# An antibody Fv against a helical site on a DUF4351 protein

A glutamate on one of the target's helices lay where the antibody's heavy and light chains met, touched by loops from both. The target was a DUF4351 domain-containing protein from Polyangiaceae, possibly a single domain of it.

Target sequence: MAWYDICVDAQEWYQQQLEEAEQRGRFKAMARLYGIRLGRPLTEAESANLAQRLDRLGEERVGEVMLTSSPDALARWLSDPAAQ

Starting Fv: VH: EVQLQESGPSLVKPSQTLSLTCSVTGDSIESHDWSWIRKFPGNKLEYMGYILYNGSTTYHPSLKSRISITRDTSKNQYYLQLNSVTTEDTATYYCARELLEYWGQGTSVTVSS VL: DIVLTQSPATLSVTPGDSVSLSCRASQSVSVMFHWYQQKSHESPRLLIKYVDELESGIPSRFSGSGSGTDFTLSINSVETEDFGMYFCQQSINEPRTFGGGTKLEIK

Predicted complex (target, then binder):
């Protein structure tokens, strides 16, 4: 393998590690913020739904729901797998 | 200190109903989700289902026709009922909290004539 | 159903060795991936939640890594109390599923 190819492969691996760490960090930060709004930690079922929402709707929409919903509405949103 | 304890029969005959109780101390059953897991001979684990803090349940699809998970909040207990058991339901049954960070000690159930 | 495949099935080591246990998912499980330990005649114990978050009370010689479909549990300098079964588990989709286990045993 040429020296240039080895360097490119290492850079791609490093970027992948950063993206994965950022994804985990976004989930954990958002889960913490949702817990603050609810006054309790998320349940595992709520956490699974949140992870899927972050993937499907993106951080901006998930953050908007967290900031603008009442705690009761937020709990319902988290429990509804079809929520938008 | 949260503690979970399974109780129920250790031997059940085929076609009967298996009924287990999980008694919870150190935590309110309404504050978390609660699960039933079983371990078959040969170290295979199966997540049977769970009851949410609000009373809603989710069941493994292969068990959905014969499983029921219920609770009694006044006794701080939740229950497993598995109908029409066969020898394939022989396993150690565990109750566990939510992310499975607390487990009961397990109860061995044999289904045999 | 999401299938979790653990390898190796058995890992024989001497105390003091460092080891890695692999778990591969049949589809992405996002961050909803956890590791459990079960010693003989005991109940399972949560080691690591959400891929890499060490559960309270678990020694720092345990660590988790991976993403999506490929996950690794690492034990730096295995101690005698670490021998037993290790299971991975996903909670992103129903049914929630466990891997088949890796047995860590003394050489």
């Amino acid at each position: 393998m040429a020296w240039y190819d080895i360097c490119v492969d290492a850079q791609e691996w490093y970027q992948q590690q950063l993206e994965e760490a950022e994804q985990r960090g976004r989930f954990k930060a958002m889960a913490r913020l949702y817990g603050i709004r609810l006054g309790r930690p998320l349940t595992e079922a709520e956490s699974a739904n949140l992870a899927q929402r972050l993937d499907r709707l993106g951080e901006e929409r998930v953050g908007e729901v967290m900031l603008t919903s009442s705690p009761d509405a937020l709990a319902r949103w988290l429990s509804d797998p079809a929520a938008q | 200190e949260v503690q979970l304890q399974e109780s129920g029969p250790s031997l059940v005959k085929p076609s009967q109903t298996l009924s287990l109780t999980c008694s919870v101390t150190g935590d309110s059953i309404e504050s978390h989700d609660w699960s039933w897991i079983r371990k078959f001979p040969g170290n295979k684990l199966e997540y049977m289902g769970y009851i949410l803090y609000n009373g809603s349940t989710t069941y493994h699809p292969s068990l959905k026709s014969r499983i029921s998970i219920t609770r009694d909040t006044s006794k701080n207990q939740y229950y497993l009922q598995l109908n029409s058991v066969t020898t394939e339901d022989t396993a150690t049954y565990y109750c566990a909290r939510e992310l499975l960070e607390y487990w009961g000690q397990g109860t061995s159930v044999t289904v045999s004539s | 159903d999401i299938v979790l495949t653990q390898s190796p099935a058995t890992l024989s080591v001497t105390p003091g060795d460092s080891v890695s246990l692999s778990c591969r998912a049949s589809q992405s499980v996002s961050v909803m991936f956890h590791w459990y330990q079960q010693k003989s005649h005991e109940s399972p114990r949560l080691l690591i939640k959400y891929v890499d978050e060490l559960e309270s009370g678990i020694p720092s010689r345990f660590s988790g890594s991976g993403s999506g479909t490929d996950f690794t549990l690492s034990i730096n300098s295995v101690e005698t109390e670490d021998f037993g079964m290790y299971f991975c588990q996903q909670s992103i989709n129903e049914p929630r599923t466990f891997g088949g286990g890796t047995k860590l045993e003394i050489k």

All structures and outcomes here were computed rather than measured, so they remain unverified predictions. Binder residues carry H: or L: for the heavy or light chain, and target residues have no prefix. Numbering is sequential along each chain and follows no antibody scheme.

At the start, that glutamate, Glu44, formed hydrogen bonds with L:His34, L:Tyr50 and L:Ser91. The heavy chain covered neighbouring Thr43, while the light chain extended to Gln52 and across to Arg24, Phe27 and Lys28.

## The surroundings of Glu44 and the basic patch

Round 1 changed L:Ser91 to Val and L:Arg96 to Asp, both in CDR-L3, and predicted binding was weaker. The serine had hydrogen-bonded to Glu44, and the arginine had grazed Glu44 and Ala45. The variant could not be placed reliably on the target, so its contacts were unknown. Valine may have crowded the glutamate, or aspartate may have repelled it.

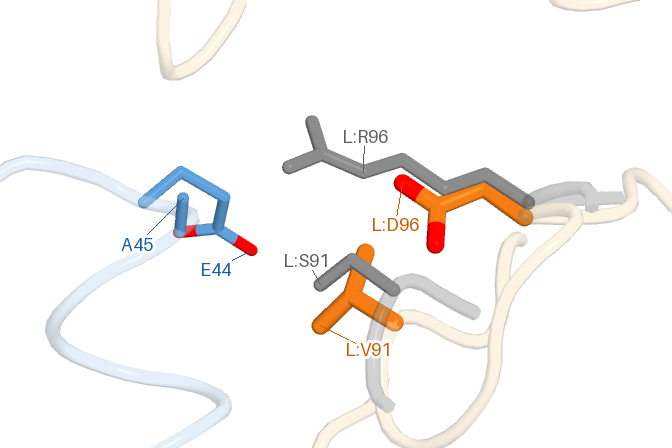
L:Ser91 to Val and L:Arg96 to Asp overlaid on the earlier pose, with old side chains gray, new ones orange, and target Glu44 and Ala45 blue. Here and below, any dashes link polar atoms that lie close in one sampled model; the description keeps to bonds found in a majority of the models.

In round 2, L:Val31 to Phe with L:Asp52 to Gln ranked worse than the starting design. The CDR-L1 valine had rested against Arg24 and Phe27, and the CDR-L2 aspartate had formed salt bridges with Arg24 and Lys28. No dependable pose emerged, leaving both the added bulk and the lost charge as possible causes.

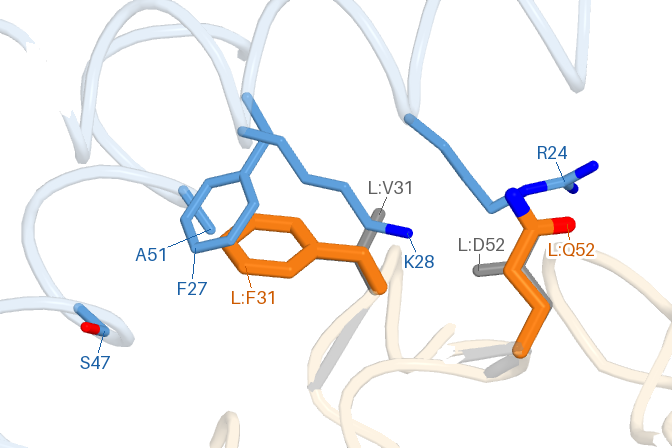
L:Val31 to Phe and L:Asp52 to Gln, overlaid near Arg24, Phe27 and Lys28.

Round 3 combined L:Tyr50 to Trp with L:Ser91 to Arg and underperformed in silico. Both original hydroxyls had bonded to Glu44, and the CDR-L2 tyrosine also lay against Phe27. The new arrangement was uncertain. Arginine can pair with glutamate, but two larger side chains may not have fitted here.

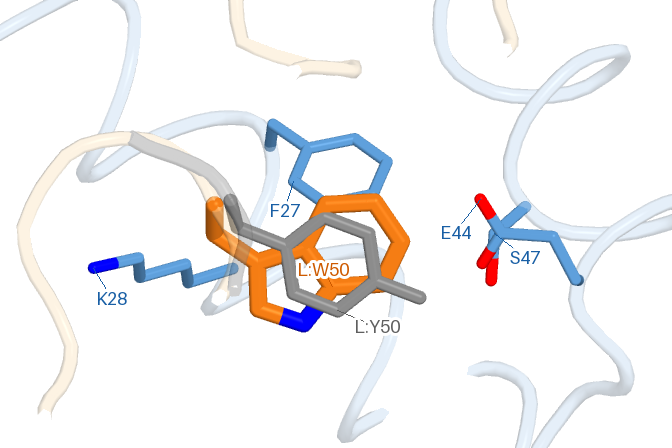
L:Tyr50 to Trp, overlaid near Phe27, Lys28, Glu44 and Ser47.

H:Leu99 to Phe and L:Ser91 to Glu, in round 4, were together expected to reduce affinity. The CDR-H3 leucine and the serine had both pressed against Glu44. Although the variant had no trustworthy pose, a larger ring and a second carboxylate both seemed unsuitable neighbours for an enclosed acid.

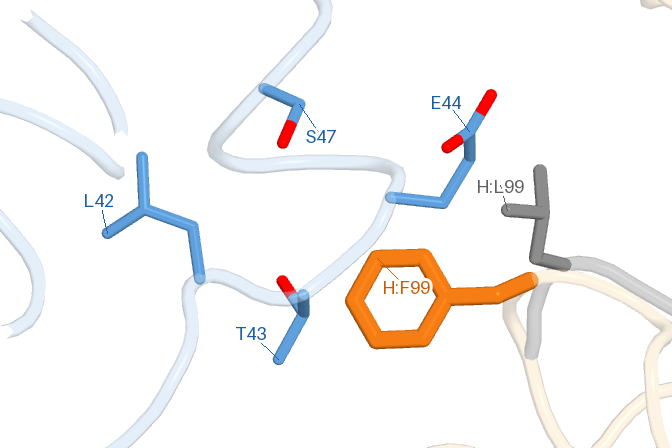
H:Leu99 to Phe, overlaid near Leu42, Thr43, Glu44 and Ser47.

Round 5, L:Asp52 to Ser with L:Arg96 to Tyr, was predicted to bind worse. Serine could not form the salt bridges to Arg24 and Lys28, and tyrosine removed a positive charge near Glu44. Poorer charge matching was a plausible cause, though the new contacts could not be established.

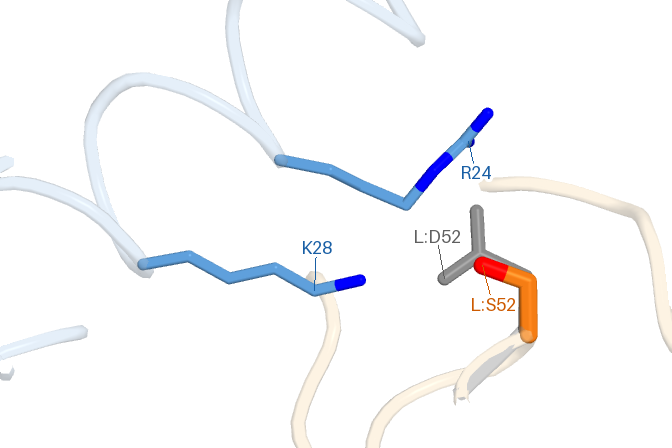
L:Asp52 to Ser, overlaid near Arg24 and Lys28.

## The stretch from Thr43 to Gln52

Round 6 changed H:Tyr50 to His and L:Ile92 to Arg, and the pair ranked worse. The CDR-H2 tyrosine had only brushed Ala45, whereas the CDR-L3 isoleucine lay against Gln52 and made a backbone hydrogen bond to it. Losing that nonpolar contact may have mattered, but the pose was unreliable and neither substitution was tested alone.

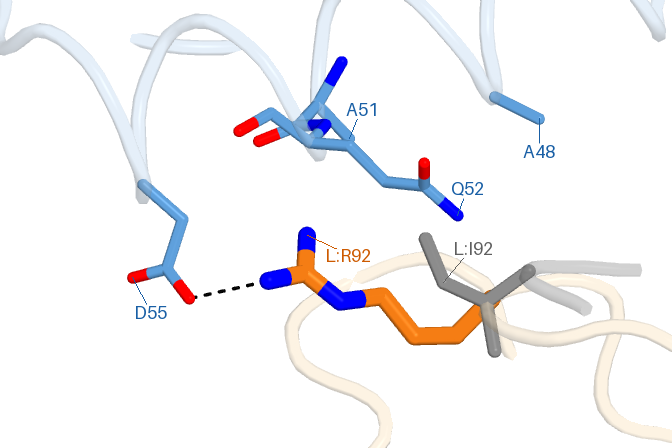
L:Ile92 to Arg beside Ala48, Ala51, Gln52 and Asp55.

Round 7 made a single substitution, L:Arg96 to Lys, which weakened predicted binding. The arginine had made only marginal contact with Glu44 and Ala45, yet the lysine variant had no convincing placement. Since the charge was preserved, the reach or shape of the guanidinium group probably mattered. The sparse contacts did not explain why.

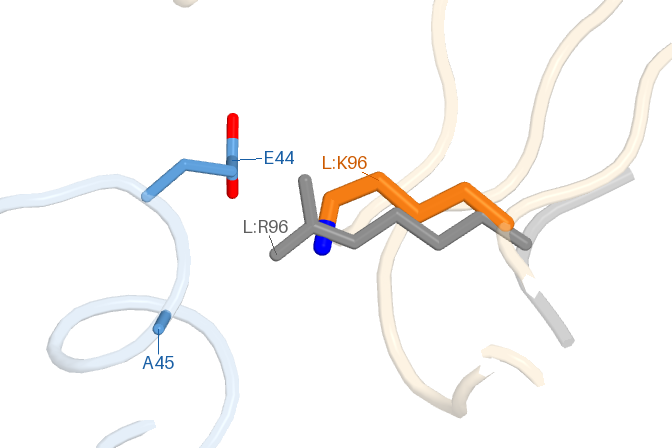
L:Arg96 to Lys beside Glu44 and Ala45.

With H:Glu98 to Tyr and L:Ile92 to Asn, round 8 underperformed in silico. The CDR-H3 glutamate had leaned on Thr43 and the isoleucine on Gln52, while their replacements could not be located with confidence. The ring may have been too large, or asparagine too polar to reproduce the isoleucine's packing.

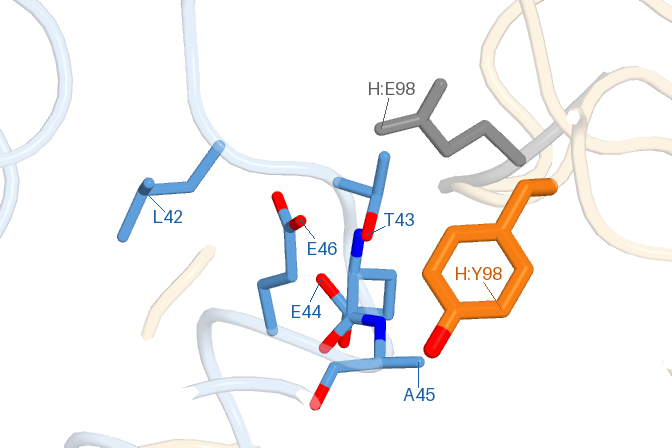
H:Glu98 to Tyr, overlaid on the stretch from Leu42 to Glu46.

Round 9 paired H:Glu98 to Tyr with L:Asp52 to Ser, and predicted binding was again weaker. It altered the Thr43 contact and removed the partner of Arg24 and Lys28, without yielding a credible pose. Either substitution could have been responsible. The starting Fv remained the best design so far.

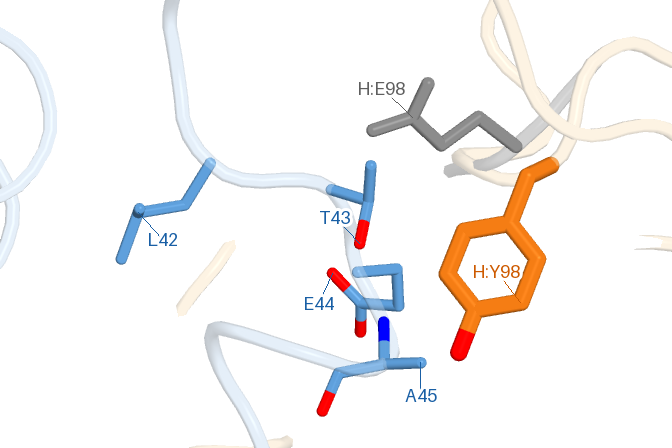
H:Glu98 to Tyr, overlaid near Leu42, Thr43, Glu44 and Ala45.

## The light-chain face over Phe27, Glu44 and Gln52

In round 10, L:Ser30 to Gln with L:Tyr50 to Gln outperformed the starting design in silico, and both were carried forward. In CDR-L1, the longer L:Gln30 settled against Ala51, which serine had only skimmed. L:Gln50 gave up the tyrosine's bond to Glu44 and lay loosely by Phe27, Lys28 and Ser47, while L:Met32 lost its packing against Phe27 and Ala51. With these losses, the contacts alone did not explain the gain. Removing the ring may have let the Fv seat differently.

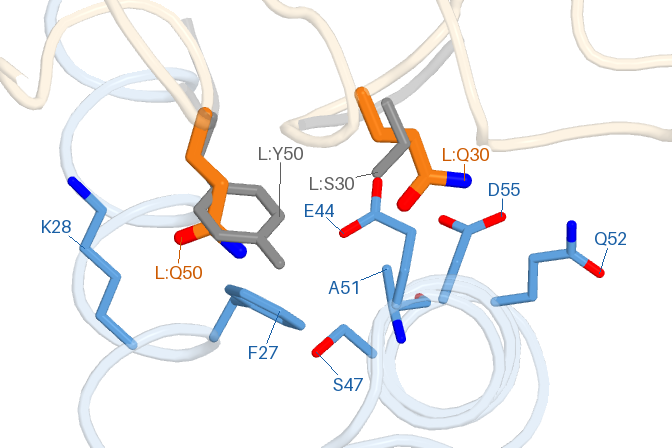
L:Tyr50 to Gln and L:Ser30 to Gln, with target residues including Phe27, Lys28, Glu44 and Ala51.

Round 11 added H:Asn54 to Thr and L:Ser91 to Ala, was predicted to bind better, and became the best design so far. Neither residue at H:54, in CDR-H2, touched the target consistently. Alanine lost the serine's hydrogen bond but stayed against Glu44. Elsewhere, L:His34 gained packing against Glu44 and H:Tyr53 gained a hydrogen bond to Arg40. Given the earlier Val, Arg and Glu variants, small size seemed more useful than a hydroxyl at L:91, although no round isolated that position.

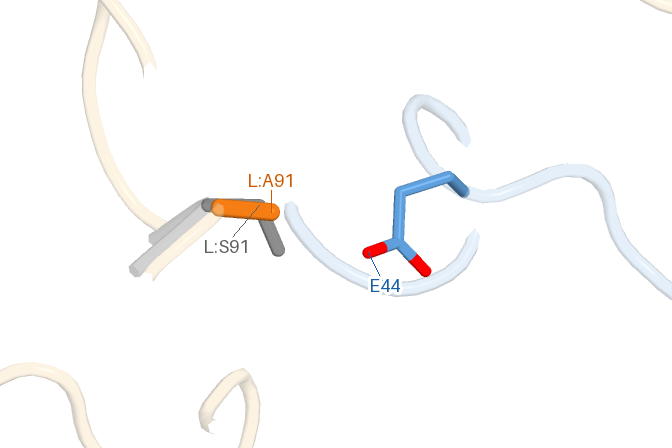
L:Ser91 to Ala beside Glu44.

Round 12, L:Asn93 to Thr in CDR-L3, left predicted binding about the same and was not kept. The asparagine had hydrogen-bonded to Gln52, which threonine scarcely reached, suggesting that the bond contributed little.

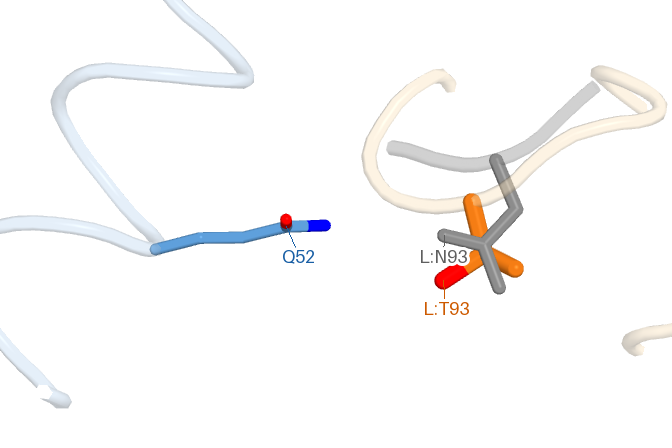
L:Asn93 to Thr beside Gln52.

L:Asn93 to Gln, in round 13, ranked about level with the best design so far, and asparagine stayed. Glutamine lost the Gln52 bond and found no lasting contact. A hydrogen bond can be worth little when water readily replaces it, which may have been the case here.

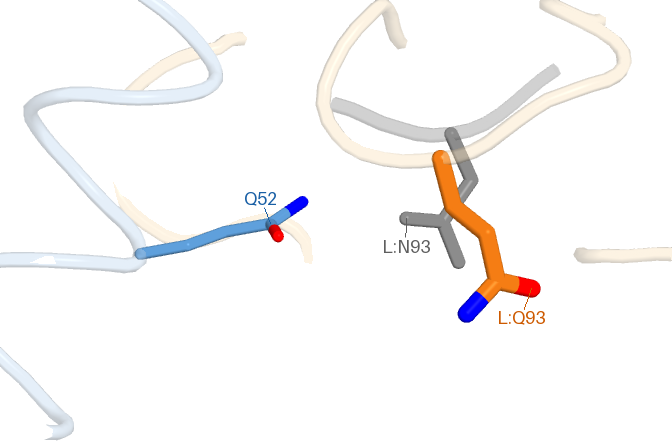
L:Asn93 to Gln beside Gln52.

## The heavy-chain loops and their light-chain neighbours

Round 14 changed H:Tyr53 to Gln and L:Met32 to Tyr, and predicted binding was far weaker. The CDR-H2 tyrosine had bonded to Arg40 and Glu46 while covering Thr43, and the CDR-L1 methionine had fitted against Glu44, Ser47 and Ala48. No reliable complex was obtained. Glutamine may have been unable to span the tyrosine's contacts, or a rigid ring may not have fitted where flexible methionine did.

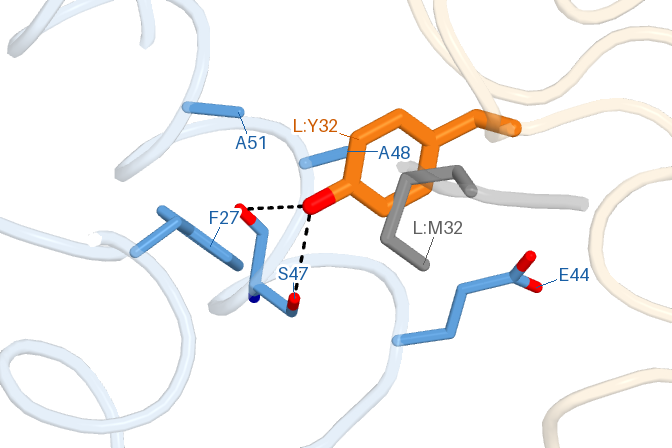
L:Met32 to Tyr among Phe27, Glu44, Ser47, Ala48 and Ala51.

Round 15 shortened H:Glu98 to Asp, a substitution expected to enhance affinity and carried forward. By this stage the glutamate lay against Glu44 and hydrogen-bonded to its backbone. Aspartate kept that bond and rested against Thr43 instead. Making the same bond with a shorter, less flexible side chain may have cost less conformational freedom.

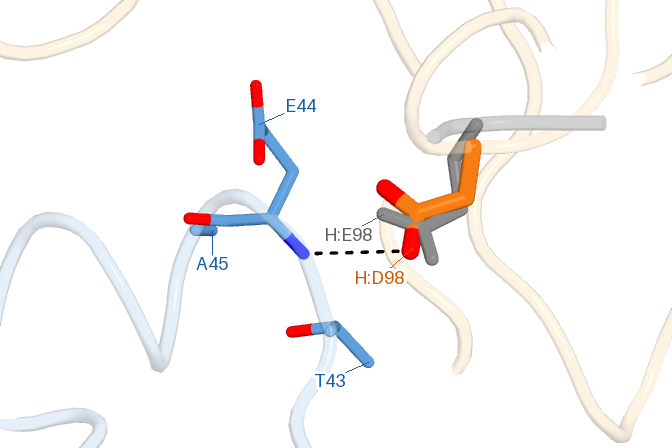
H:Glu98 to Asp beside Thr43, Glu44 and Ala45.

Round 16 reverted L:Gln50 to Tyr and ranked far worse than the best design so far. The glutamine had by then made a backbone hydrogen bond to Lys28. Tyrosine traded this for packing against Phe27 and Ser47 and a bond to Ser47, without recovering its original bond to Glu44. This single substitution showed that glutamine was favored in this setting, perhaps because the ring disturbed the seating of nearby loops despite its own contacts.

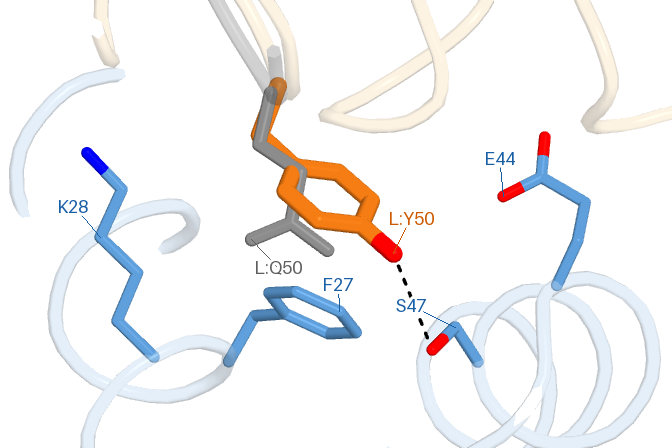
L:Gln50 to Tyr among Phe27, Lys28, Glu44 and Ser47.

In round 17, H:Leu52 to Val with L:Arg96 to Asp was predicted to bind far worse. The CDR-H2 leucine had hardly met Ala45, whereas the arginine now lay against Glu44. The variant's pose was unresolved. Charge reversal beside Glu44 seemed the likelier cause, in keeping with the other losses of L:Arg96, but an effect of the valine could not be excluded.

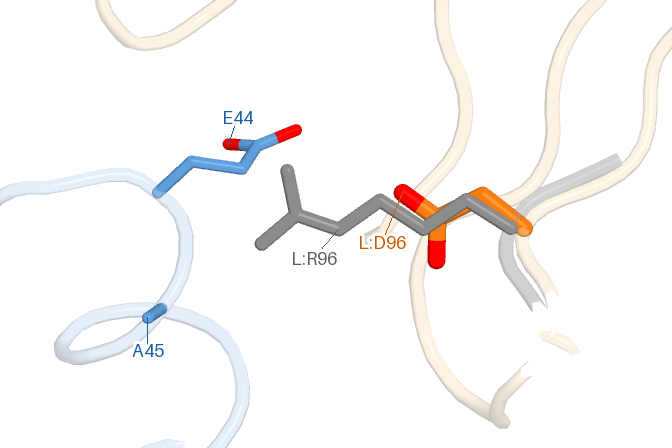
L:Arg96 to Asp, overlaid near Glu44 and Ala45.

## The whole interface

The best design overall came from round 15 and carried L:Ser30 to Gln, L:Tyr50 to Gln, L:Ser91 to Ala, H:Asn54 to Thr and H:Glu98 to Asp. It ranked far better than the start, and its interface was predicted with moderate confidence.

Final Fv: VH: EVQLQESGPSLVKPSQTLSLTCSVTGDSIESHDWSWIRKFPGNKLEYMGYILYTGSTTYHPSLKSRISITRDTSKNQYYLQLNSVTTEDTATYYCARDLLEYWGQGTSVTVSS VL: DIVLTQSPATLSVTPGDSVSLSCRASQSVQVMFHWYQQKSHESPRLLIKQVDELESGIPSRFSGSGSGTDFTLSINSVETEDFGMYFCQQAINEPRTFGGGTKLEIK

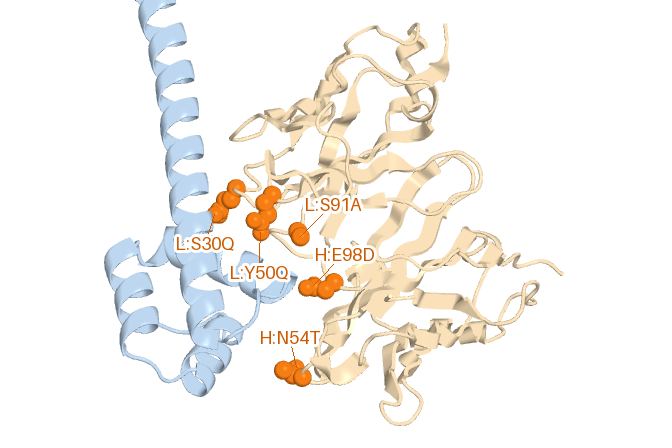
The final complex, with the target pale blue, the binder pale orange, and side chains that differ from the start as orange spheres.

The predictions favored a close but uncrowded fit around Glu44, built from small L:Ala91, flexible L:Met32, L:His34, L:Arg96 and H:Leu99. Single substitutions gave the firmest preferences: glutamine over tyrosine at L:50, aspartate over glutamate at H:98, and arginine over lysine at L:96.

On the flanks, where the evidence came from paired substitutions, they favored an acid at L:52 for Arg24 and Lys28, a tyrosine at H:53 for Arg40, Thr43 and Glu46, and aliphatic side chains at L:31 and L:92. L:93 tolerated both polar alternatives, and the separate value of L:Gln30 and H:Thr54 remained unknown.

The predictions argued against aromatic rings at L:50 and H:98, larger or charged residues at L:91, and an acid at L:96. They also gave no reason to preserve every hydrogen bond, since the design improved in silico while giving up two of its original bonds to Glu44.